The target was a response regulatory domain-containing protein from Burkholderiaceae.

Target sequence: MEDGIDNRNGNAKAQFDEADRRLGVAEARIRSLFANPLANEAVRQSALEDYREARLLWLSADAVLRSTSVIDKPPRQVGRRIVILRGNAHVGESVALLLRLRGFSTTVVPAHRAEEAIAHGPASAVVVDVERDPDDACMLAVNTVNSHPRTRIVAMVPPTLERYAWRGFDAVLVKPVSIDVIAHAIMGDSGA

Starting minibinder sequence: MTIKEIYEYLKKVLPDEEAVEFLFLNYSMDEVLIFLKENNPKLYKKYKKVVEEFRKEDKEEEKQ

Backbone model:
Amino acid sequence: MEDGIDNRNGNAKAQFDEADRRLGVAEARIRSLFANPLANEAVRQSALEDYREARLLWLSADAVLRSTSVIDKPPRQVGRRIVILRGNAHVGESVALLLRLRGFSTTVVPAHRAEEAIAHGPASAVVVDVERDPDDACMLAVNTVNSHPRTRIVAMVPPTLERYAWRGFDAVLVKPVSIDVIAHAIMGDSGA
Amino acid sequence: MTIKEIYEYLKKVLPDEEAVEFLFLNYSMDEVLIFLKENNPKLYKKYKKVVEEFRKEDKEEEKQ
């Protein structure tokens, strides 16, 4: 049987995966209630408290997972180069700004400049703000995997495209999504 | 719901800065700053500087 260190690493990963799933459910519930003007106030309050608890649990599980990673942890987030492919959205610039506050080096480009930006100095990750053309986004992701296999590729998608058959992405995040979830997705779970 | 209604709900369960980060991910920078000027002047001052610095760096990159 594996020793206690291996069990703690596997336990931390399982706890993070469960926390991540619970946060996703809580986020979807809040999203639905914000869209429904007729929602019962007590139901809204309960959903907000569940969201708070799920978020705190997620942050705790993430911290534990990072602390139990093997000694080959990546350095701090400072200087990791992130390319953000903006759509029409102001959201891409907000993501870049919020990631910069967390120590990432961010560059925002329109989609037609994607290949140039990714290739310029290999990006650690690419965040794609997907609006209307999921086939184009998947093609870009597949091409990027082929050309830059160490670059992570993350999609942020509207709820109407959640069930699309996404290809090439390391993660697909349904908007709205917190910046901490985005930061985790672009770093990956290297502690497993 | 309006940006103000969403913000007031989020503040019941989140610290102010986490609530504002949610707004930045759902609204434009200008919309969030206009809202903060009236509704949280402390965070308005912080994020106005952050957005100005971000835009200055972005403008310099375009010139190159």

All structures and binding outcomes described here were predicted by computation, not measured in the laboratory.

The first trial gave the binder threonine in place of Phe24, phenylalanine in place of Met29 and methionine in place of Tyr47. On the target, Ser94 had hydrogen-bonded to Phe24's backbone, Glu93 and Leu97 had cradled Met29, and Leu101 had grazed Tyr47. Predicted affinity fell sharply from the baseline, meaning the best design so far, here the starting one. No reliable bound arrangement emerged, so contacts could not explain the loss.

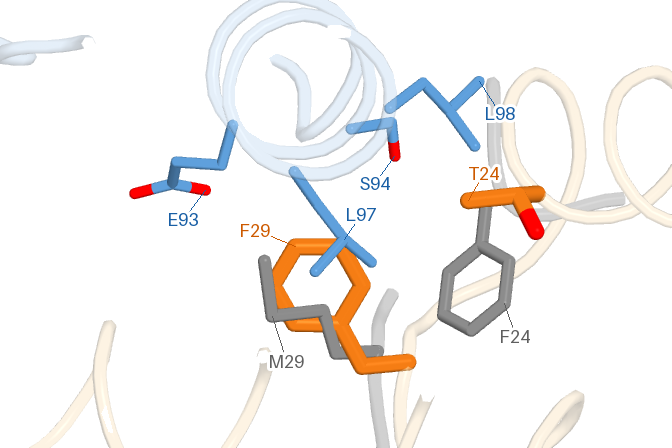
Phenylalanine in place of Met29 and threonine in place of Phe24 near target Glu93, Ser94 and Leu97, with old side chains gray, new ones orange and target residues blue. In every panel, a dashed line is a polar contact in that particular model; the description keeps to bonds found in a majority of the models.

Trial 2 put aspartate in place of Met29, glycine in place of Val50 and arginine in place of Glu57. Met29 and Val50 had both rested on target Leu97, Val50 also reaching Leu101, while Glu57 had formed a salt bridge with target Arg100. Again predicted affinity fell steeply, and the binder's placement was uncertain. Stripping away hydrophobic cover, loosening a helix with glycine and pairing like charges could each have contributed.

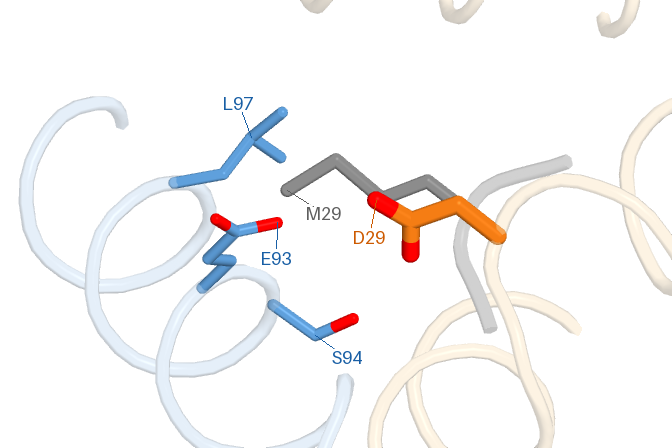
Aspartate in place of Met29, overlaid on the earlier pose beside target Glu93, Ser94 and Leu97.

Next came isoleucine in place of Tyr9 and aspartate in place of both Val13 and Glu18. Tyr9 had touched target Phe34, Glu41, Arg44 and Leu48, Val13 had met target Leu48 and Arg52, and Glu18 had paired with target Arg55. Predicted affinity fell. Both aspartates made salt bridges, but Ile9 lay against target Gln45 and Leu48, and the binder's first helix appeared to shift. The charge pairs probably could not repay the loss of tyrosine's broad contact.

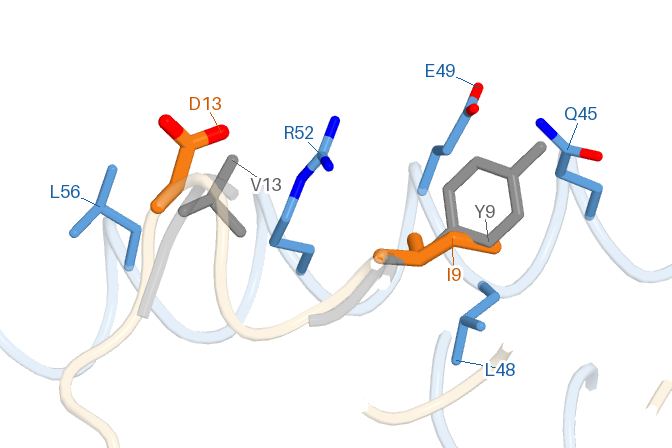
Isoleucine in place of Tyr9 and aspartate in place of Val13 near target Gln45, Leu48 and Arg52, with the old binder overlaid on the new pose.

Trial 4 introduced phenylalanine in place of Tyr27, tryptophan in place of Tyr47 and tyrosine in place of Asp58. The old tyrosines had only brushed target Ser94 and Leu101, respectively, and Asp58 had no lasting partner. Predicted affinity rose, and all three mutations entered the baseline. Trp47 covered target Leu98 and Leu101, Tyr58 leaned on target Val108 and hydrogen-bonded to its backbone, and binder Glu61 gained a salt bridge to target Arg100. Since Phe27 remained peripheral, the fourth helix's wider grip was the likelier cause, although no mutation was tested alone.

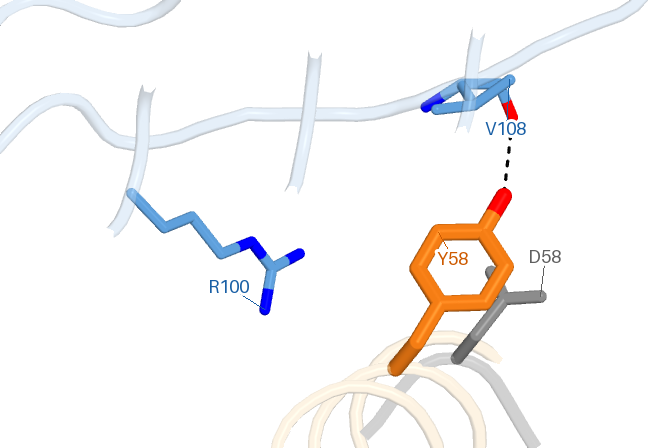
Tyrosine in place of Asp58, with target Arg100 and Val108.

The fifth trial used glutamine in place of both Glu21 and Glu57, with asparagine in place of Met29. The glutamates had paired with target Arg102 and Arg100, and Met29 had lain across target Glu93 and Leu97. The result was a large fall in predicted affinity. Gln21 held Arg102 by a hydrogen bond, Gln57 hardly reached Arg100, and Asn29 left Leu97 while hydrogen-bonding to target Glu93 and Ser94. Neutral polar contacts apparently substituted poorly for the combined charge pairing and hydrophobic burial.

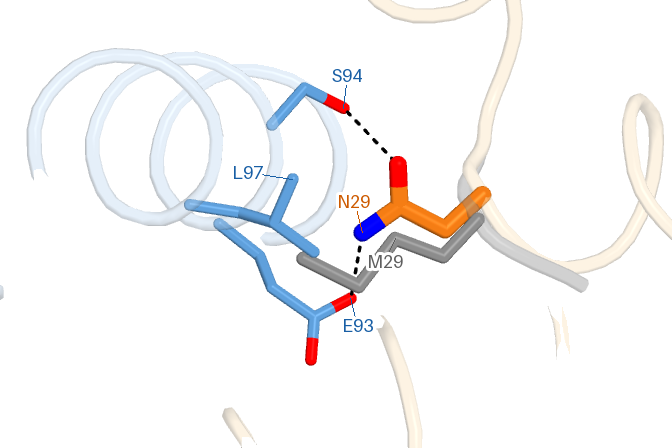
Asparagine in place of Met29 beside target Glu93, Ser94 and Leu97.

Trial 6 combined proline in place of Met29 with leucine in place of Phe54. Both old residues had touched target Glu93 and Leu97, with Phe54 extending to Ala96 and Arg100. Predicted affinity fell far below the baseline. Pro29 sat against target His90 and Glu93, away from Leu97, while Leu54 kept the ring's partners, perhaps covering them less fully. Contacts with target Tyr51, Val95 and Pro176 also disappeared, though others formed around Ile30 and Phe34.

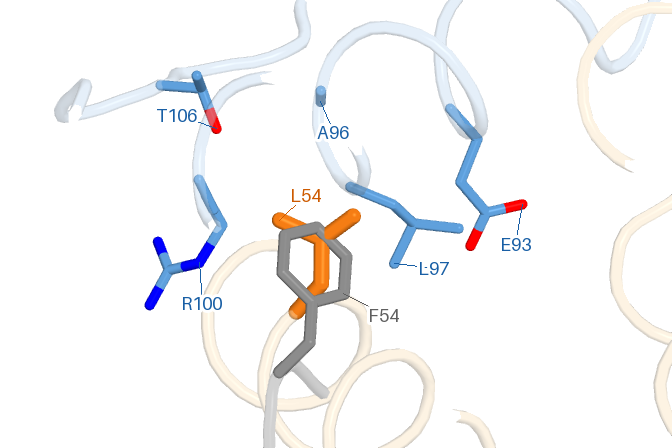
Leucine in place of Phe54 among target Glu93, Ala96, Leu97 and Arg100.

Proline in place of Met29 returned in trial 7, now with valine in place of Ile6, which had rested on target Phe34. Predicted affinity fell, though less severely. Val6 kept Phe34, while Pro29 again gave up target Leu97, as did binder Val51. The shared proline was the natural suspect, and the milder loss suggested that Leu54 had added a cost of its own in the previous trial.

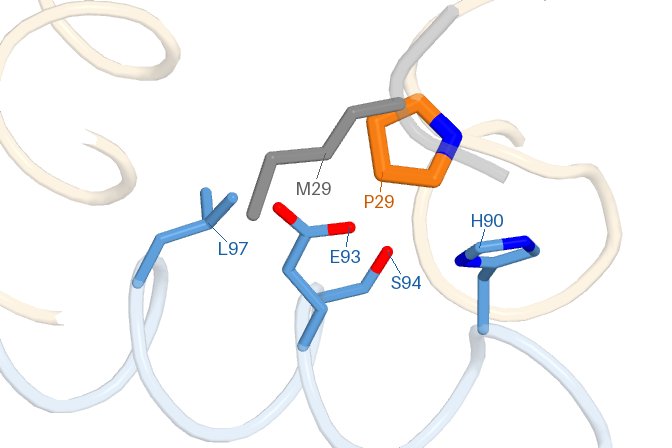
Proline in place of Met29 near target His90, Glu93, Ser94 and Leu97.

In trial 8 the binder received tyrosine in place of Val51 and phenylalanine in place of Tyr58, whose partners had been target Leu97 and Val108, respectively. There was a steep fall in predicted affinity. The new tyrosine found no stable contact, and Phe58 still touched Val108 but lacked the hydroxyl needed to bond to its backbone. Either the missing bond or an oversized ring at binder position 51 could have been responsible.

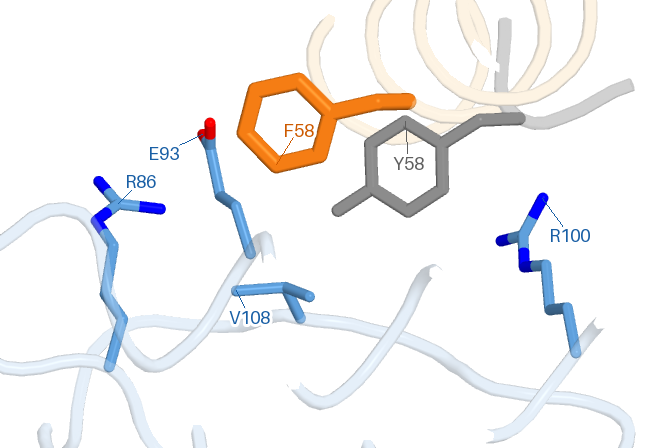
Phenylalanine in place of Tyr58, with target Arg86, Glu93, Arg100 and Val108.

Trial 9 tested alanine in place of Val13, isoleucine in place of Leu14 and glutamine in place of Glu57. Val13 had touched target Leu48 and Arg52, Leu14 target Tyr51, and Glu57 target Arg100. Predicted affinity was essentially unchanged, and the baseline stayed. Ala13 retained only Arg52, Ile14 added target Arg55, and Gln57 lost the salt bridge. Unless a gain masked its loss, that bridge mattered little, pointing to the other mutations as the trouble in trial 5.

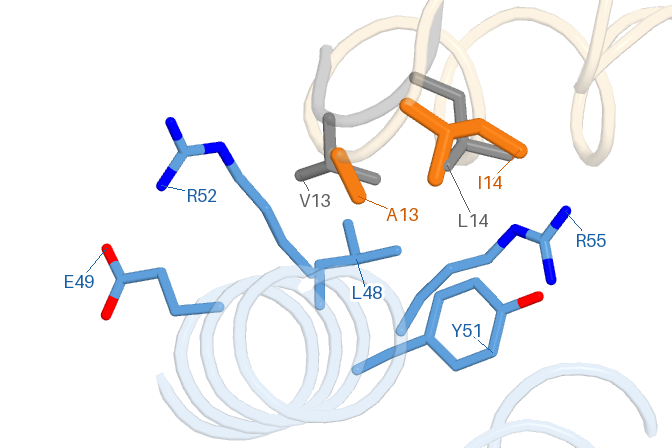
Alanine in place of Val13 and isoleucine in place of Leu14 near target Leu48, Tyr51, Arg52 and Arg55.

The tenth trial set tyrosine in place of Met29, over target Glu93 and Leu97, and tryptophan in place of Tyr58, the partner of target Val108. Predicted affinity fell heavily. Tyr29 kept methionine's partners and added hydrogen bonds to the target backbone, but binder Val51 lost Leu97, possibly through crowding. Trp58 touched Val108 without bonding to it, echoing trial 8 and again hinting that the hydroxyl at position 58 mattered.

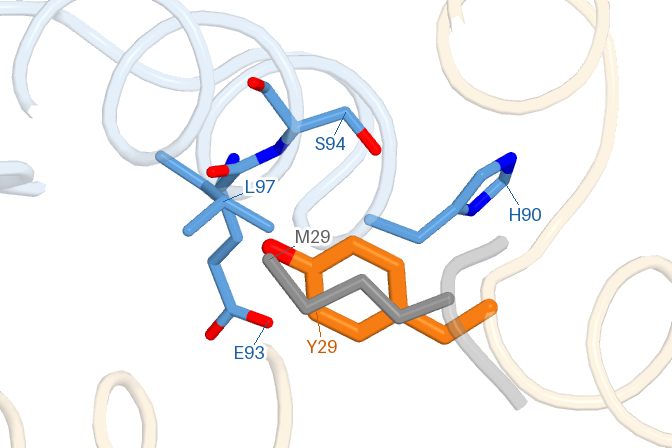
Tyrosine in place of Met29 beside target His90, Glu93, Ser94 and Leu97.

Trial 11 brought leucine in place of Ile6, glutamate in place of Tyr9 and arginine in place of Glu61. Ile6 had touched target Phe34, Tyr9 had hydrogen-bonded to target Glu41 and Arg44, and Glu61 had paired with target Arg100. Together they made predicted affinity fall. Leu6 kept Phe34, but Glu9 held only target Leu48. Arg61 hydrogen-bonded to target Thr106 and Thr107 while approaching the similarly charged Arg100. Lost tyrosine contacts, repulsion or both may have outweighed the new bonds.

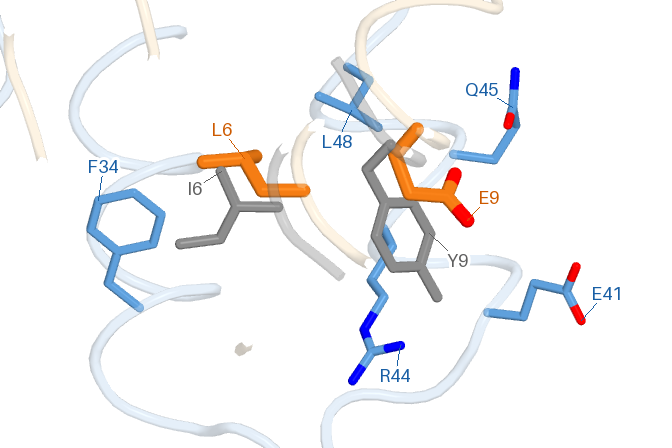
Glutamate in place of Tyr9 and leucine in place of Ile6, with target Phe34, Glu41, Arg44 and Leu48.

Tyrosine in place of Glu18 and valine in place of Asn26 made up trial 12. Glu18 had formed a salt bridge with target Arg55, while Asn26 had skimmed target Val91 and Pro176. Predicted affinity fell below the baseline. Tyr18 merely grazed target Arg102 and Asp180, and Val26 had no consistent partner. Binder Tyr9, Val13 and Leu14 also lost contacts, suggesting that this side of the interface had loosened.

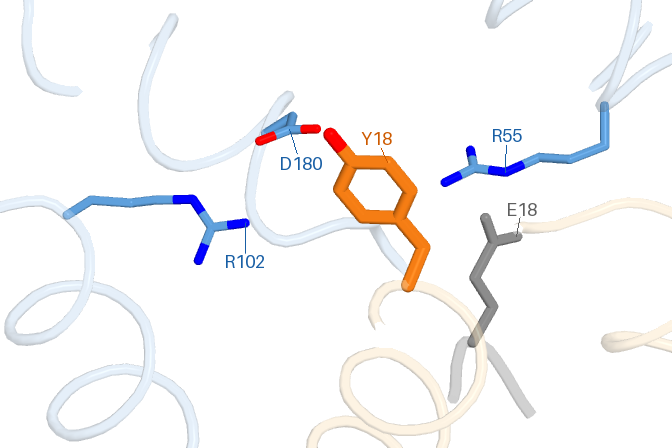
Tyrosine in place of Glu18 near target Arg55, Arg102 and Asp180.

Trial 13 carried valine in place of Ile6, glutamine in place of Glu18 and valine in place of Ala19. Ile6 and Glu18 had engaged target Phe34 and Arg55, respectively, while Ala19 had made no sustained contact. Predicted affinity rose, making this the baseline. Val6 kept Phe34, Gln18 hydrogen-bonded to target Arg55, and Val19 stayed out of contact. The binder's own Arg55 gained a salt bridge to target Glu93, but packing against target Tyr51 and Val108 slipped. These mixed changes did not clearly explain the gain.

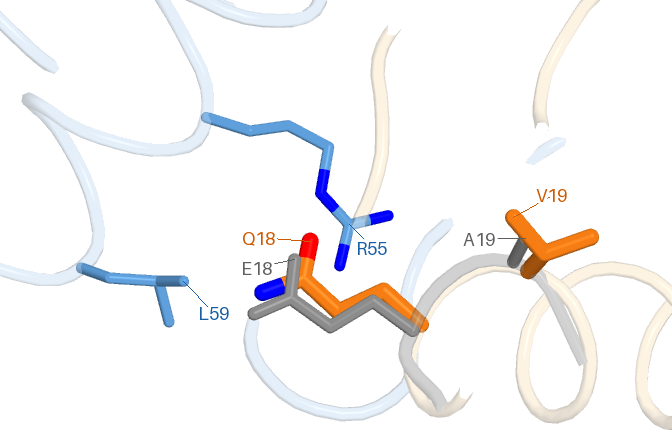
Glutamine in place of Glu18 and valine in place of Ala19, with target Arg55 and Leu59.

In trial 14 the binder took alanine in place of Phe22, lysine in place of Leu25 and tyrosine in place of Arg55. Phe22 had spanned target Phe34 and Pro176, Leu25 had nestled among target Val95, Leu98, Ser178 and Ile179, and Arg55 had paired with target Glu93. Predicted affinity fell a long way, and no dependable complex was obtained. Removing a ring and forcing a charge into a largely hydrophobic pocket plausibly disrupted the center of the interface.

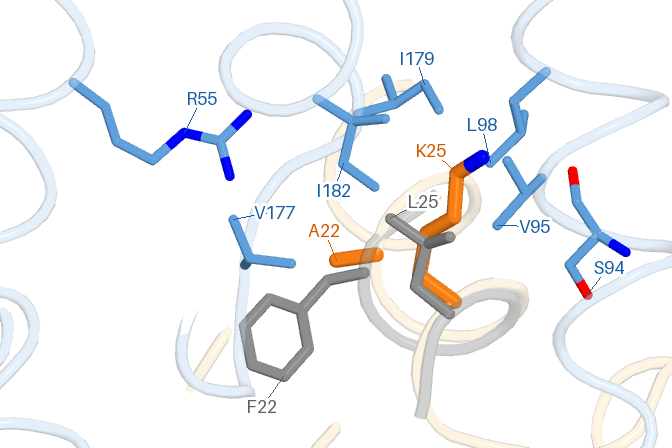
Lysine in place of Leu25 and alanine in place of Phe22, overlaid on the earlier pose near target Val95, Leu98 and Ile179.

Trial 15 paired serine in place of Pro15, a loop residue without a regular target contact, with lysine in place of Glu61, the partner of target Arg100. Predicted affinity rose, and both mutations were kept. Ser15 remained unengaged, Lys61 traded the salt bridge for a hydrogen bond to the backbone of target Thr106, and binder Gln18 lost its hydrogen bond to target Arg55. The new bond or a more relaxed loop might have helped, but their effects could not be separated.

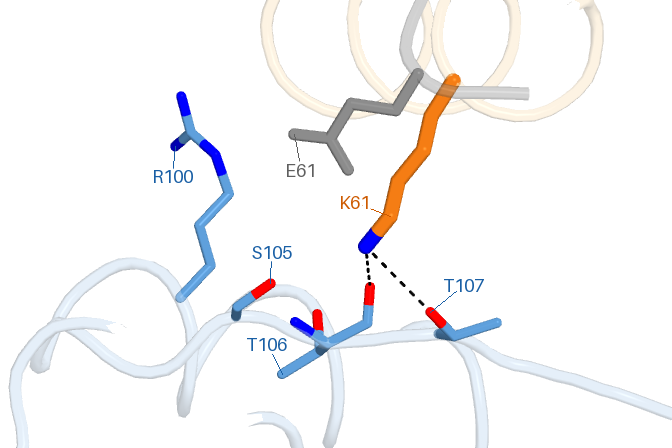
Lysine in place of Glu61 beside target Arg100, Ser105, Thr106 and Thr107.

That design was the best overall, with predicted affinity far above the start. It carried Val6, Ser15, Gln18, Val19, Phe27, Trp47, Tyr58 and Lys61 from trials 4, 13 and 15.

Final sequence: MTIKEVYEYLKKVLSDEQVVEFLFLNFSMDEVLIFLKENNPKLYKKWKKVVEEFRKEYKEKEKQ

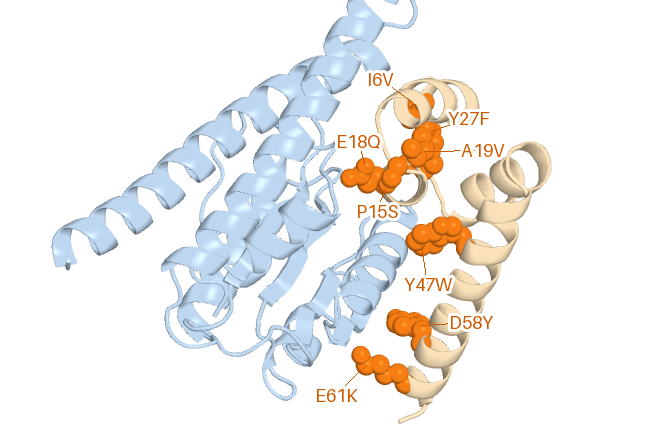
The final complex, with the target pale blue, the binder pale orange and side chains that differ from the start as orange spheres.

The predictions favored hydrophobic cover for the target helix bearing Val95, Leu97, Leu98 and Leu101. The binder supplied it through aliphatic Leu25, flexible Met29, compact Val50 and Val51, and aromatic Trp47 and Phe54, while its Phe22 bridged target Phe34 and Pro176. Toward the edges, the predictions favored tyrosines at binder positions 9 and 58, hydrogen-bonding to target Arg44 and the Val108 backbone. The best design also kept an acidic Glu21 facing target Arg102 and a polar Gln18 beside target Arg55, whereas the salt bridges from binder positions 18, 57 and 61 appeared dispensable.

The predictions disfavored every variant that replaced binder Met29, whether with an aromatic, a short polar residue or proline, and every one that removed Tyr9 or Tyr58. Designs that enlarged binder Val51, shrank Phe22 or Phe54, or put a charge at position 25 also fared poorly. Because mutations always came in groups, each of these preferences remained an inference.